# Tuning a Nanobody Against a CobQ/CobB/MinD/ParA Nucleotide Binding Domain-Containing Protein

Target, a CobQ/CobB/MinD/ParA nucleotide binding domain-containing protein from Pseudomonadota: MKSILVVHGDKGGVGKSTFAALVADYAVHTFGKAALVEGDSTIFDVAPRFENTKDMNIMAVDLARPDMSEDAIVALFDEIERGVDGDSHIIINTPASAGKTLDAQADLIVPAIEGLGYKLVVCWMVDVGEDSARLSMQSKICELADLKVAVRNTRLKSVDALPWATHKARTAWLQSGGLEVTLPGLTERVVSKLREIQMPLSEIVTADVGLSVIERQAVKRWVDTAWAEGVAPIYQTLGE

Starting binder, a nanobody, with each chain numbered sequentially: EVQLVESGGGLVQAGGSLRLSCVASGIDIDDNSMAWYRQPPGNERDWVATIQGDFPLYADSVKGRFTVSRDNAKNTLYLQMNSLEPEDTATYYCWDSEYDIWGQGTLVTVSS

A model of the two together, with the target as the first chain:
Amino acid sequence: MKSILVVHGDKGGVGKSTFAALVADYAVHTFGKAALVEGDSTIFDVAPRFENTKDMNIMAVDLARPDMSEDAIVALFDEIERGVDGDSHIIINTPASAGKTLDAQADLIVPAIEGLGYKLVVCWMVDVGEDSARLSMQSKICELADLKVAVRNTRLKSVDALPWATHKARTAWLQSGGLEVTLPGLTERVVSKLREIQMPLSEIVTADVGLSVIERQAVKRWVDTAWAEGVAPIYQTLGE
Amino acid sequence: EVQLVESGGGLVQAGGSLRLSCVASGIDIDDNSMAWYRQPPGNERDWVATIQGDFPLYADSVKGRFTVSRDNAKNTLYLQMNSLEPEDTATYYCWDSEYDIWGQGTLVTVSS
């Protein structure tokens, strides 16, 4: 079973690029290969980490152009059909404003994905802001996905303290078959250092980079937990 | 003043090569994300290639034929274009992400 997994949330600063990096890393390690699409053709948040990962097929499209949304989606599928072998999982890192593009063309995207033999997974980031929960109710691409996943970002607050925990959006999400997963927290001091390190997050524990021994162990624990609680359940639900 | 100036365009036969340059002034391009775009006659501007630090990515239509690079000492972005096709005919623009500025463009015409 092959999937296109879209890391979404329609808001900046909710952890999309971090989660996309963890998912892409997981997919290469678990499935032996993967494809990564940067939805921003001008600023790459995830792709440079995999520059030296031969089993990661990396591409970019511009998904932040709602006035050119059909052209953006055609470009995306051209890249997929040309560049991705037929049994690779695909991870799409979306820019903050991609929601309008995706929703405007959802009635084209969904049949095209099915026609190529993929399942559509939409991972919706929820964090300390109520806006992410409220906006999830407005997302057409989430509504039409084969699997929708709320990714509870616990960087600042525990799962039970997020607005999502008591929001009507959560009730609707679960009633419509949505999945919930958890992205564990990591201190901002370490997160800031990770932004400057251009390698897969899972490789940092053995790397001689600008992290102390305890910081590298904290990253390892964080990756292991993120994979076990945040990423693996998604692919297990798909039968992977 | 902050400015990007493209050069190196011209008329070339199919199968030929050109190297475009984009010289930056008033800014330092070190490690900025910078990109090449092109606008075919009568059409919208299309993304061609981006370089971020030392990491390049290319649009599908140019992969294997075009190479983006930069020389920080000369404050210059390059686009090496090989195996040119008539479909590559366009005005080529460079863009800098840090300052969100564009050059004036340089015309490339590829004849059959």
């Amino acid at each position: 079973m092959k999937s296109i997994l879209v890391v979404h949330g329609d808001k900046g600063g909710v952890g999309k690029s971090t989660f996309a990096a963890l998912v892409a890393d997981y997919a290469v390690h678990t499935f032996g290969k993967a494809a990564l699409v940067e939805g921003d053709s001008t600023i790459f948040d995830v792709a440079p980490r995999f520059e030296n990962t031969k089993d990661m097929n990396i591409m970019a499209v511009d998904l932040a152009r709602p006035d050119m949304s059909e052209d953006a989606i055609v470009a995306l599928f051209d890249e997929i059909e040309r560049g991705v072998d037929g049994d690779s999982h695909i991870i799409i890192n979306t820019p903050a404003s991609a929601g309008k593009t995706l929703d405007a063309q959802a009635d084209l995207i969904v049949p095209a994905i099915e026609g190529l033999g993929y399942k559509l997974v939409v991972c919706w980031m929820v964090d300390v802001g109520e806006d992410s929960a409220r906006l999830s109710m407005q997302s057409k691409i989430c509504e039409l996905a084969d699997l929708k996943v709320a990714v509870r970002n616990t960087r600042l607050k525990s799962v039970d303290a997020l607005p999502w925990a008591t929001h009507k959006a959560r009730t609707a999400w679960l009633q419509s078959g949505g999945l919930e997963v958890t992205l564990p927290g990591l201190t901002e001091r370490v997160v800031s250092k990770l932004r400057e390190i251009q390698m897969p997050l899972s490789e940092i524990v053995t790397a001689d980079v600008g992290l102390s021994v305890i910081e590298r162990q904290a990253v390892k624990r964080w990756v292991d937990t993120a994979w076990a609680e945040g990423v693996a359940p998604i692919y297990q639900t798909l039968g992977e | 003043e902050v400015q990007l100036v493209e050069s190196g365009g011209g008329l070339v036969q199919a199968g030929g090569s050109l190297r475009l340059s984009c010289v930056a002034s008033g800014i330092d391009i070190d490690d900025n994300s910078m990109a090449w775009y092109r606008q075919p006659p009568g059409n919208e501007r299309d993304w061609v290639a981006t370089i971020q630090g030392d990491f390049p990515l290319y649009a599908d239509s140019v992969k294997g034929r075009f190479t983006v690079s930069r020389d920080n000492a000369k404050n210059t972005l390059y686009l090496q274009m090989n195996s040119l096709e008539p479909e590559d005919t366009a005005t080529y623009y460079c863009w800098d992400s840090e300052y969100d500025i564009w050059g004036q463009g340089t015309l490339v015409t590829v004849s059959s």

The structures here are modelled, and every reported effect on binding rests on a computed judgement of the interface, not on an experiment.

## 1. D30E

Versus the baseline, the D30E variant is probably an equally good binder. Binder residue D30 sits in CDR1 and has no steady contact with the target, and E30 has none either. The substitution keeps the negative charge and adds only a little length, so a small effect is plausible. The baseline keeps D30.

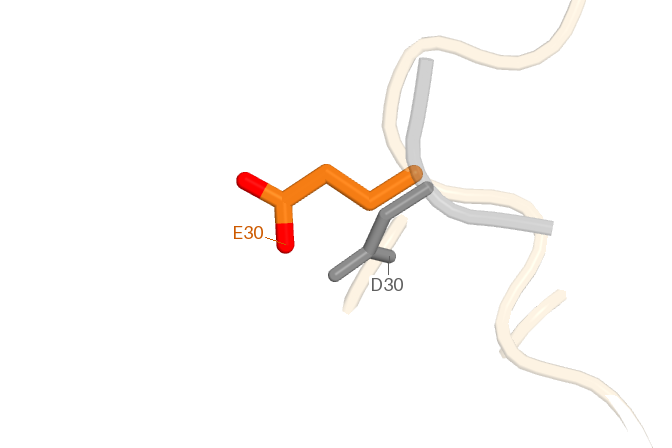
Close-up of D30E, with the old side chain in gray and the new one in orange; no target residue (blue) is close enough to be drawn. Only one of the repeated predictions is pictured each time, with dashes for its possible hydrogen bonds; only those that persist from model to model count as bonds in the text.

## 2. F55L

Predicted affinity for the F55L variant goes down sharply. In the baseline, F55 in CDR2 lies against target residues F44, A47, P48, E51 and I58, a largely hydrophobic surface. The variant has no reliable modelled pose, so its new contacts cannot be read. L is also hydrophobic, but it is smaller and lacks the aromatic ring, so it may fill this site less well in this design. F55 stays.

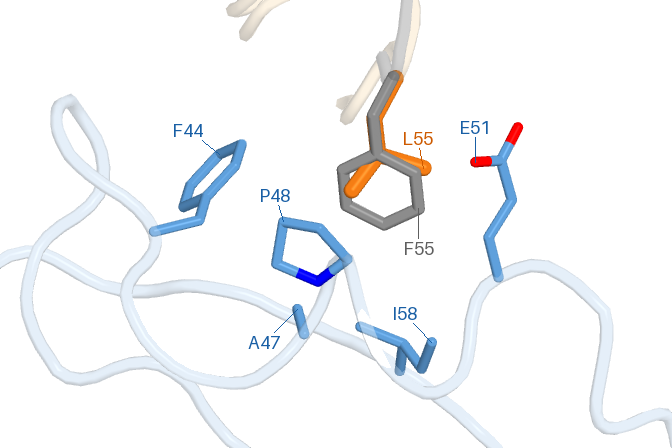
Close-up of F55L laid onto the baseline pose, with target residues F44, A47, P48, E51 and I58.

## 3. L57F

Predicted annotation for the binder: L57F makes it bind the target much worse. L57, also in CDR2, rests against F44, I58 and M59 of the target. The substitution keeps the site hydrophobic but brings in a bulkier, aromatic side chain. The model gives no dependable placement for F57; one possible reading is that the space suits L better than a larger ring. The baseline keeps L57.

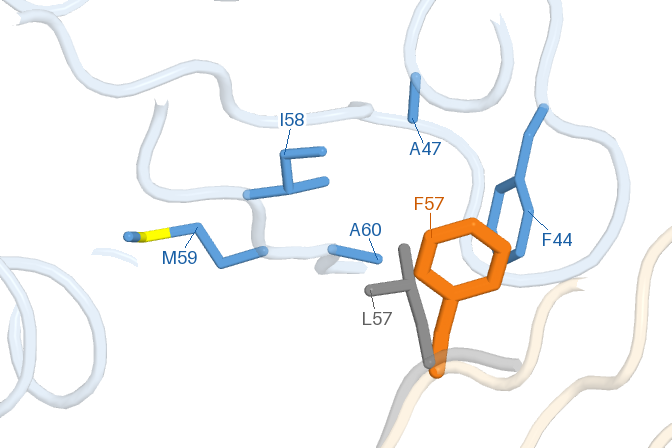
Close-up of L57F laid onto the baseline pose, with target residues F44, A47, I58, M59 and A60.

## 4. T50V, F55R, Y58F and S97E

Following T50V, F55R, Y58F and S97E together, the target is predicted to be bound much worse than by the baseline. Before the change, the T50 side chain hydrogen-bonds to the backbone of S41 and touches T42 and F44, while F55 covers its hydrophobic patch. Y58 has no steady contact, and S97 in CDR3 only grazes I43. V50 cannot make the hydrogen bond, and R55 puts a charge against mostly hydrophobic neighbors, although E51 is close by. Either could contribute, but the pose is unreliable and the four effects cannot be separated. None is carried forward.

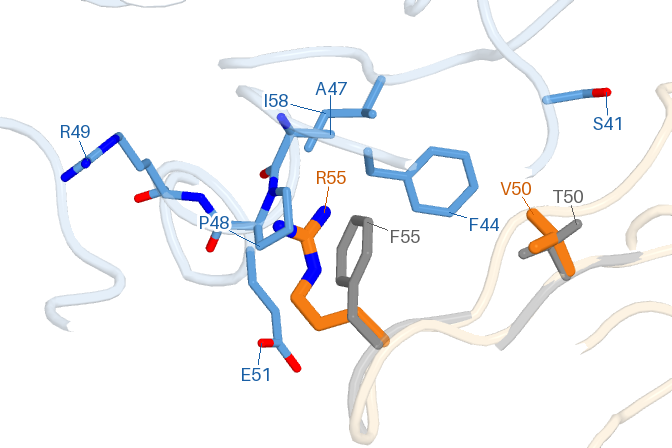
Close-up of F55R and T50V laid onto the baseline pose, with target residues S41, F44, A47, P48, R49, E51 and I58.

## 5. S33T, Q52A, F55Y and W95S

Versus the baseline, the variant with S33T, Q52A, F55Y and W95S is probably a far weaker binder. S33 in CDR1 hydrogen-bonds through its side chain to the backbone of T42. Q52 in CDR2 does the same to the backbone of F44 and also touches that residue, and W95 in CDR3 lies against T42. T33 keeps a hydroxyl, but A52 has no group to replace Q52's hydrogen bond, and S95 gives up a large aromatic surface. Those losses may matter, though no trustworthy pose shows which does. All four original residues stay.

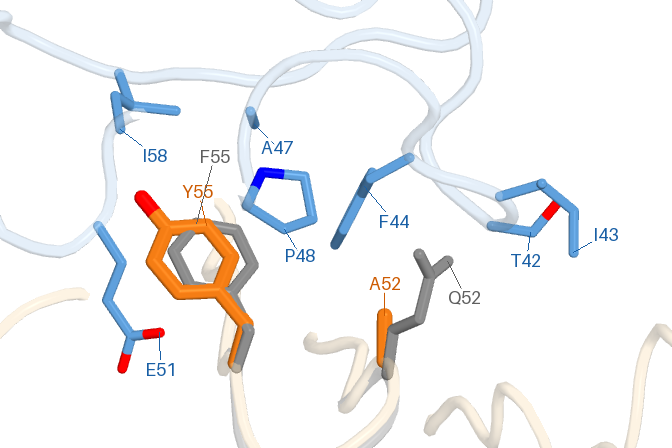
Close-up of F55Y and Q52A laid onto the baseline pose, with target residues T42, I43, F44, A47, P48, E51 and I58.

## 6. S33R, T50G, L57I and W95N

Predicted affinity for the variant with S33R, T50G, L57I and W95N goes down sharply. These positions supply the hydrogen bonds to the backbones of T42 and S41, the contact of L57 with F44, I58 and M59, and the contact of W95 with T42. G50 has no side chain with which to bond or fill space, and N95 is smaller and more polar than W. Lost side-chain contact is a reasonable suspicion. I57 is a milder change, but its own effect is hidden by the others, and the modelled pose is too uncertain to help. The baseline is unchanged.

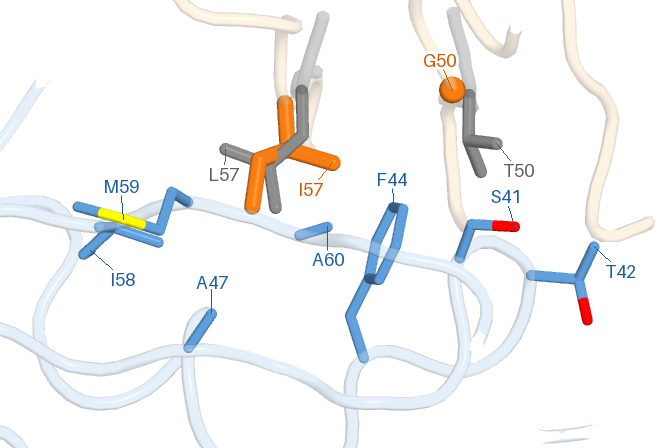
Close-up of L57I and T50G, with target residues S41, T42, F44, A47, I58, M59 and A60.

## 7. S33A, F55Q, L57T and A59G

Predicted annotation for the binder: S33A, F55Q, L57T and A59G together make it bind the target much worse. A33 cannot supply S33's side-chain hydrogen bond to T42. Q55 and T57 replace two hydrophobic CDR2 residues with more polar ones, facing a target surface that includes F44, A47, P48, I58 and M59. A59, at the end of CDR2, makes only slight contact with E79. The reduced hydrophobic character may be costly, but the variant's binding pose is unclear and no single substitution can be blamed. None is kept.

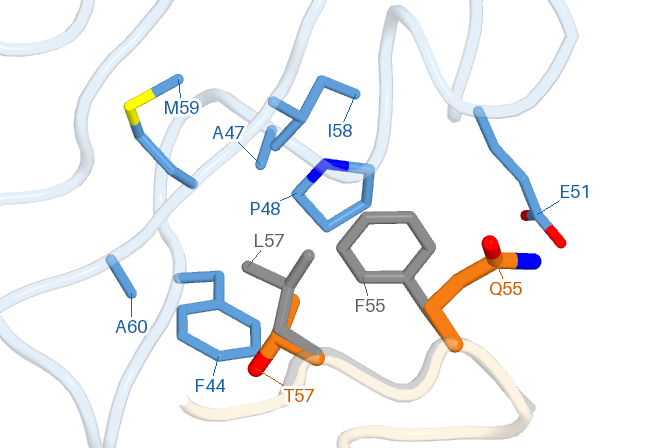
Close-up of F55Q and L57T laid onto the baseline pose, with target residues F44, A47, P48, E51, I58, M59 and A60.

## 8. S33M, Q52F, F55M and W95L

Following S33M, Q52F, F55M and W95L, the target is predicted to be bound much worse than by the baseline. All four new side chains are hydrophobic. M33 and F52 cannot reproduce the side-chain hydrogen bonds of S33 and Q52 to the backbones of T42 and F44, while M55 and L95 remove aromatic rings. Added hydrophobicity may not make up for lost polar contacts. The contributions remain tangled, and the model offers no firm pose. The original four residues remain.

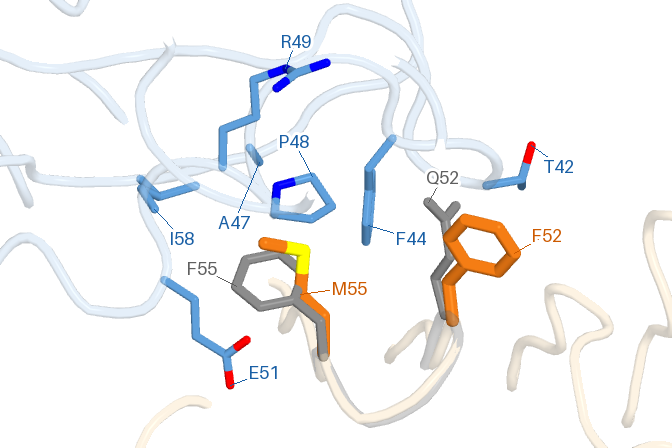
Close-up of F55M and Q52F laid onto the baseline pose, with target residues T42, F44, A47, P48, R49, E51 and I58.

## 9. D100E

Versus the baseline, the D100E variant is probably the stronger binder. Position 100 in CDR3 has no steady target contact before or after. The differences appear elsewhere: the binder's framework residue Y37 now rests against T42, and S97 settles against I43. The charge is unchanged and the side chain is slightly longer, but the contacts do not explain how this produces the shift. E100 is carried forward into the new baseline.

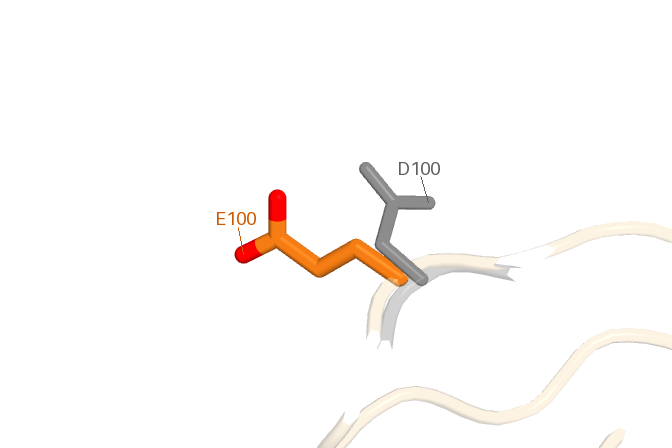
Close-up of D100E; no target residue is close enough to be drawn.

## 10. I29L, N32H, D54T and F55L

Predicted affinity for the variant with I29L, N32H, D54T and F55L goes up. The two CDR1 residues, 29 and 32, have no steady contact before or after. In CDR2, D54 also has none, but T54 hydrogen-bonds to E51. L55 still touches A47, P48 and E51, while F55's contacts with F44 and I58 disappear. T50 loses its contact with T42, and D60 now has a like charge, D78, nearby. Replacing an acidic residue close to E51 with a neutral one that can hydrogen-bond is a plausible benefit, but the trial does not isolate it. All four substitutions join E100 in the baseline.

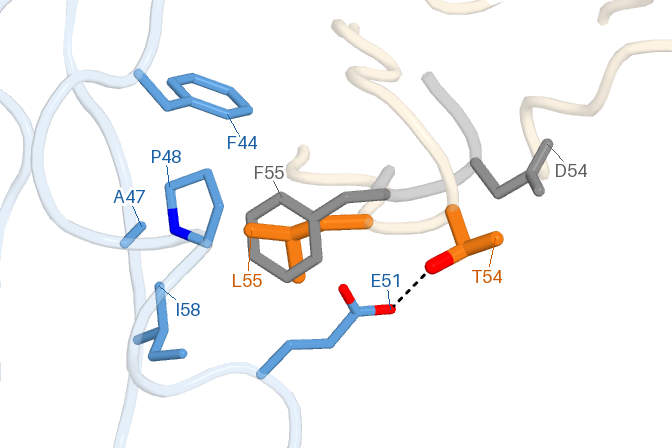
Close-up of F55L and D54T, with target residues F44, A47, P48, E51 and I58.

## 11. E98Q

Predicted annotation for the binder: E98Q makes it bind the target about the same. E98 is in CDR3 and has no steady contact with the target, and neither does Q98. The substitution removes a negative charge while keeping a similar size; with no partner in reach, that charge probably matters little here. The baseline retains E98.

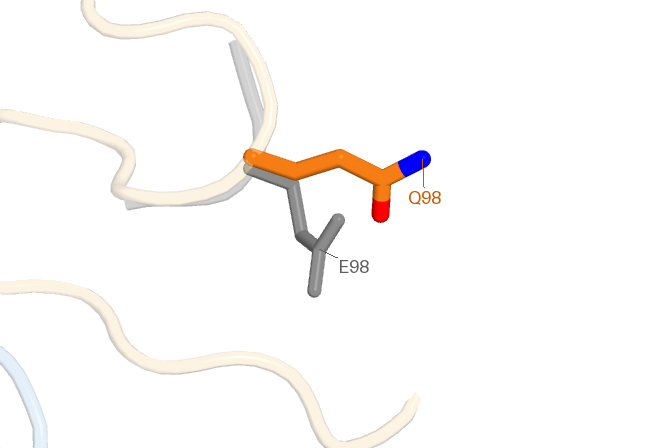
Close-up of E98Q; no target residue is close enough to be drawn.

## 12. D31E

Following D31E, the target is predicted to be bound about as well as by the baseline. D31 sits in CDR1 without a steady target contact, and E31 likewise finds none. The charge is preserved and the extra length is small, which fits the lack of a clear effect. D31 stays.

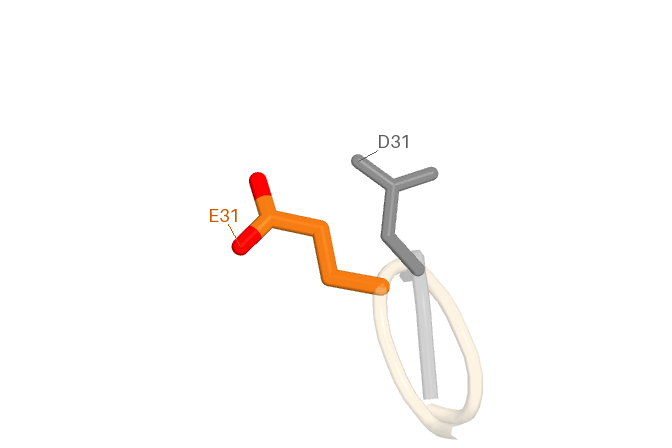
Close-up of D31E; no target residue is close enough to be drawn.

## 13. L55Y

Versus the baseline, the L55Y variant is probably a far weaker binder. Y55 keeps the contacts with A47, P48 and E51 and adds F44, while T50 regains T42. Yet the salt bridge between the binder's D46 and the target's R65 is lost, as is T54's hydrogen bond to E51. D60 also no longer has D78's like charge nearby. The larger side chain may be accommodated only at the expense of those polar contacts. L55 stays.

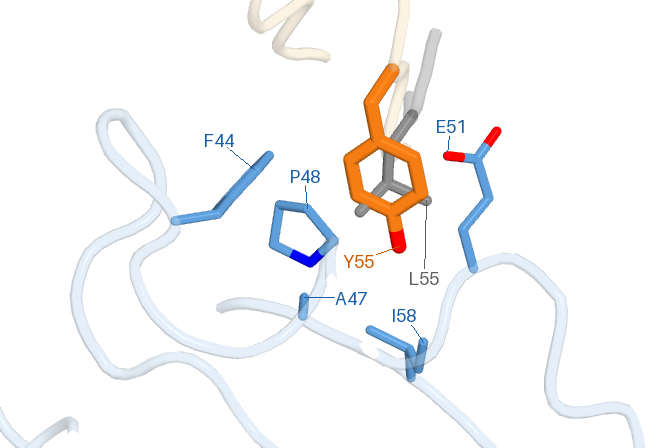
Close-up of L55Y, with target residues F44, A47, P48, E51 and I58.

## 14. S33Y, L55F, Y58N and S97D

Predicted affinity for the variant with S33Y, L55F, Y58N and S97D goes down sharply. S33 bonds to the backbone of T42, L55 covers A47, P48 and E51, Y58 lightly meets A60 and E79, and S97 rests against I43. Y33 is much bulkier than S33, and D97 sets a charge beside hydrophobic I43; either could be unfavorable. With four changes and no dependable pose, the cause stays open. The baseline is unchanged.

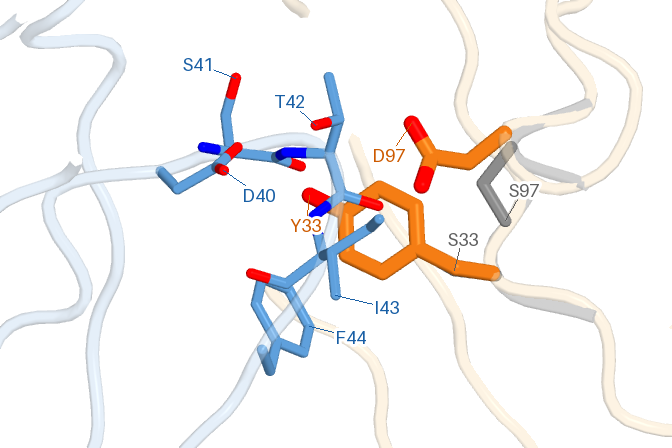
Close-up of S33Y and S97D laid onto the baseline pose, with target residues D40, S41, T42, I43 and F44.

## 15. S33M, T50S, L55I and L57E

Predicted annotation for the binder: S33M, T50S, L55I and L57E together make it bind the target much worse. M33 cannot supply S33's hydrogen bond, whereas S50 keeps a hydroxyl and I55 stays hydrophobic. L57 lies against F44, I58, M59 and A60, so E57 sets a negative charge against a mainly hydrophobic surface, a likely but unproven source of trouble. The new pose is not reliable enough to settle it. None of the four is adopted.

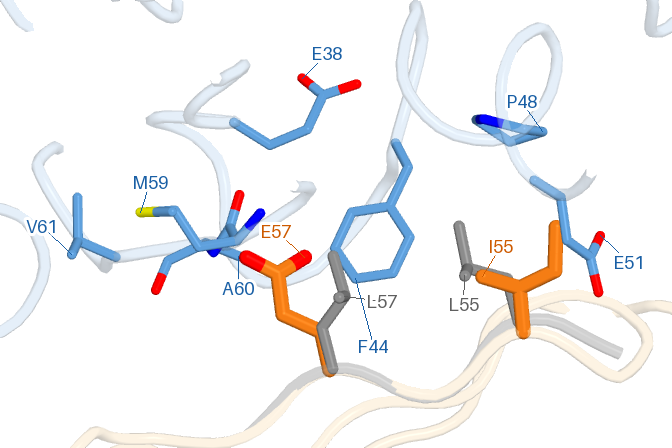
Close-up of L57E and L55I laid onto the baseline pose, with target residues E38, F44, P48, E51, M59, A60 and V61.

## The final design

The best design overall carries I29L, N32H, D54T, F55L and D100E. It is predicted to bind far better than the starting binder, with moderate confidence in its modelled interface.

Final binder: EVQLVESGGGLVQAGGSLRLSCVASGIDLDDHSMAWYRQPPGNERDWVATIQGTLPLYADSVKGRFTVSRDNAKNTLYLQMNSLEPEDTATYYCWDSEYEIWGQGTLVTVSS

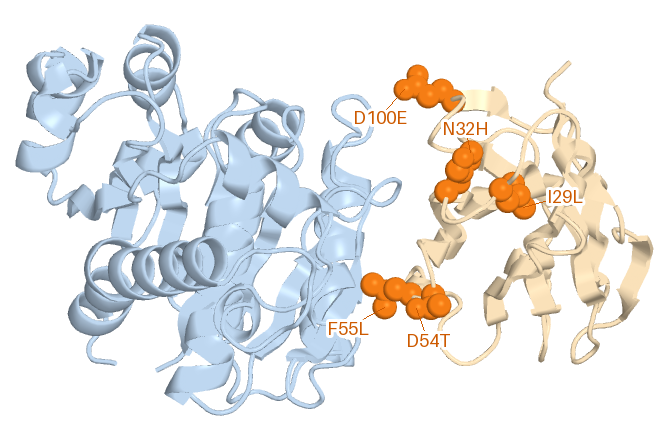
The whole final complex, with the target in pale blue, the binder in pale orange and the side chains that differ from the start as orange spheres.

## What this target wants from a binder

The predictions favor a CDR2 that combines hydrophobic contact with well-placed polar groups. At position 57, L suits the surface formed by F44, I58, M59 and A60. F alone is predicted to be much worse there; I, T and E also appear in much weaker variants, but only alongside other changes.

Position 55 depends on its surroundings. L is unfavorable in the starting design, yet belongs to the improved combination with T54, whose hydrogen bond to E51 may help. Once L55 is in place, Y is strongly disfavored. More contacts at one residue do not guarantee a better interface.

Small or medium polar side chains at 33, 50 and 52 are worth keeping for their hydrogen bonds to the backbones of T42, S41 and F44. At 95, W offers broad contact with T42. Every replacement at these four positions comes in a much weaker group, so the individual costs remain uncertain. The same caution applies to placing an acid at 97, beside I43.

Charge pairing also deserves attention: in the final model D46 meets R65, D60 meets R82 and K63 meets E79. None of these binder residues was varied, so keeping them is a sensible default, not a tested rule. Away from direct contact, D30E, D31E and E98Q change little, but D100E shows that a distant substitution can still matter.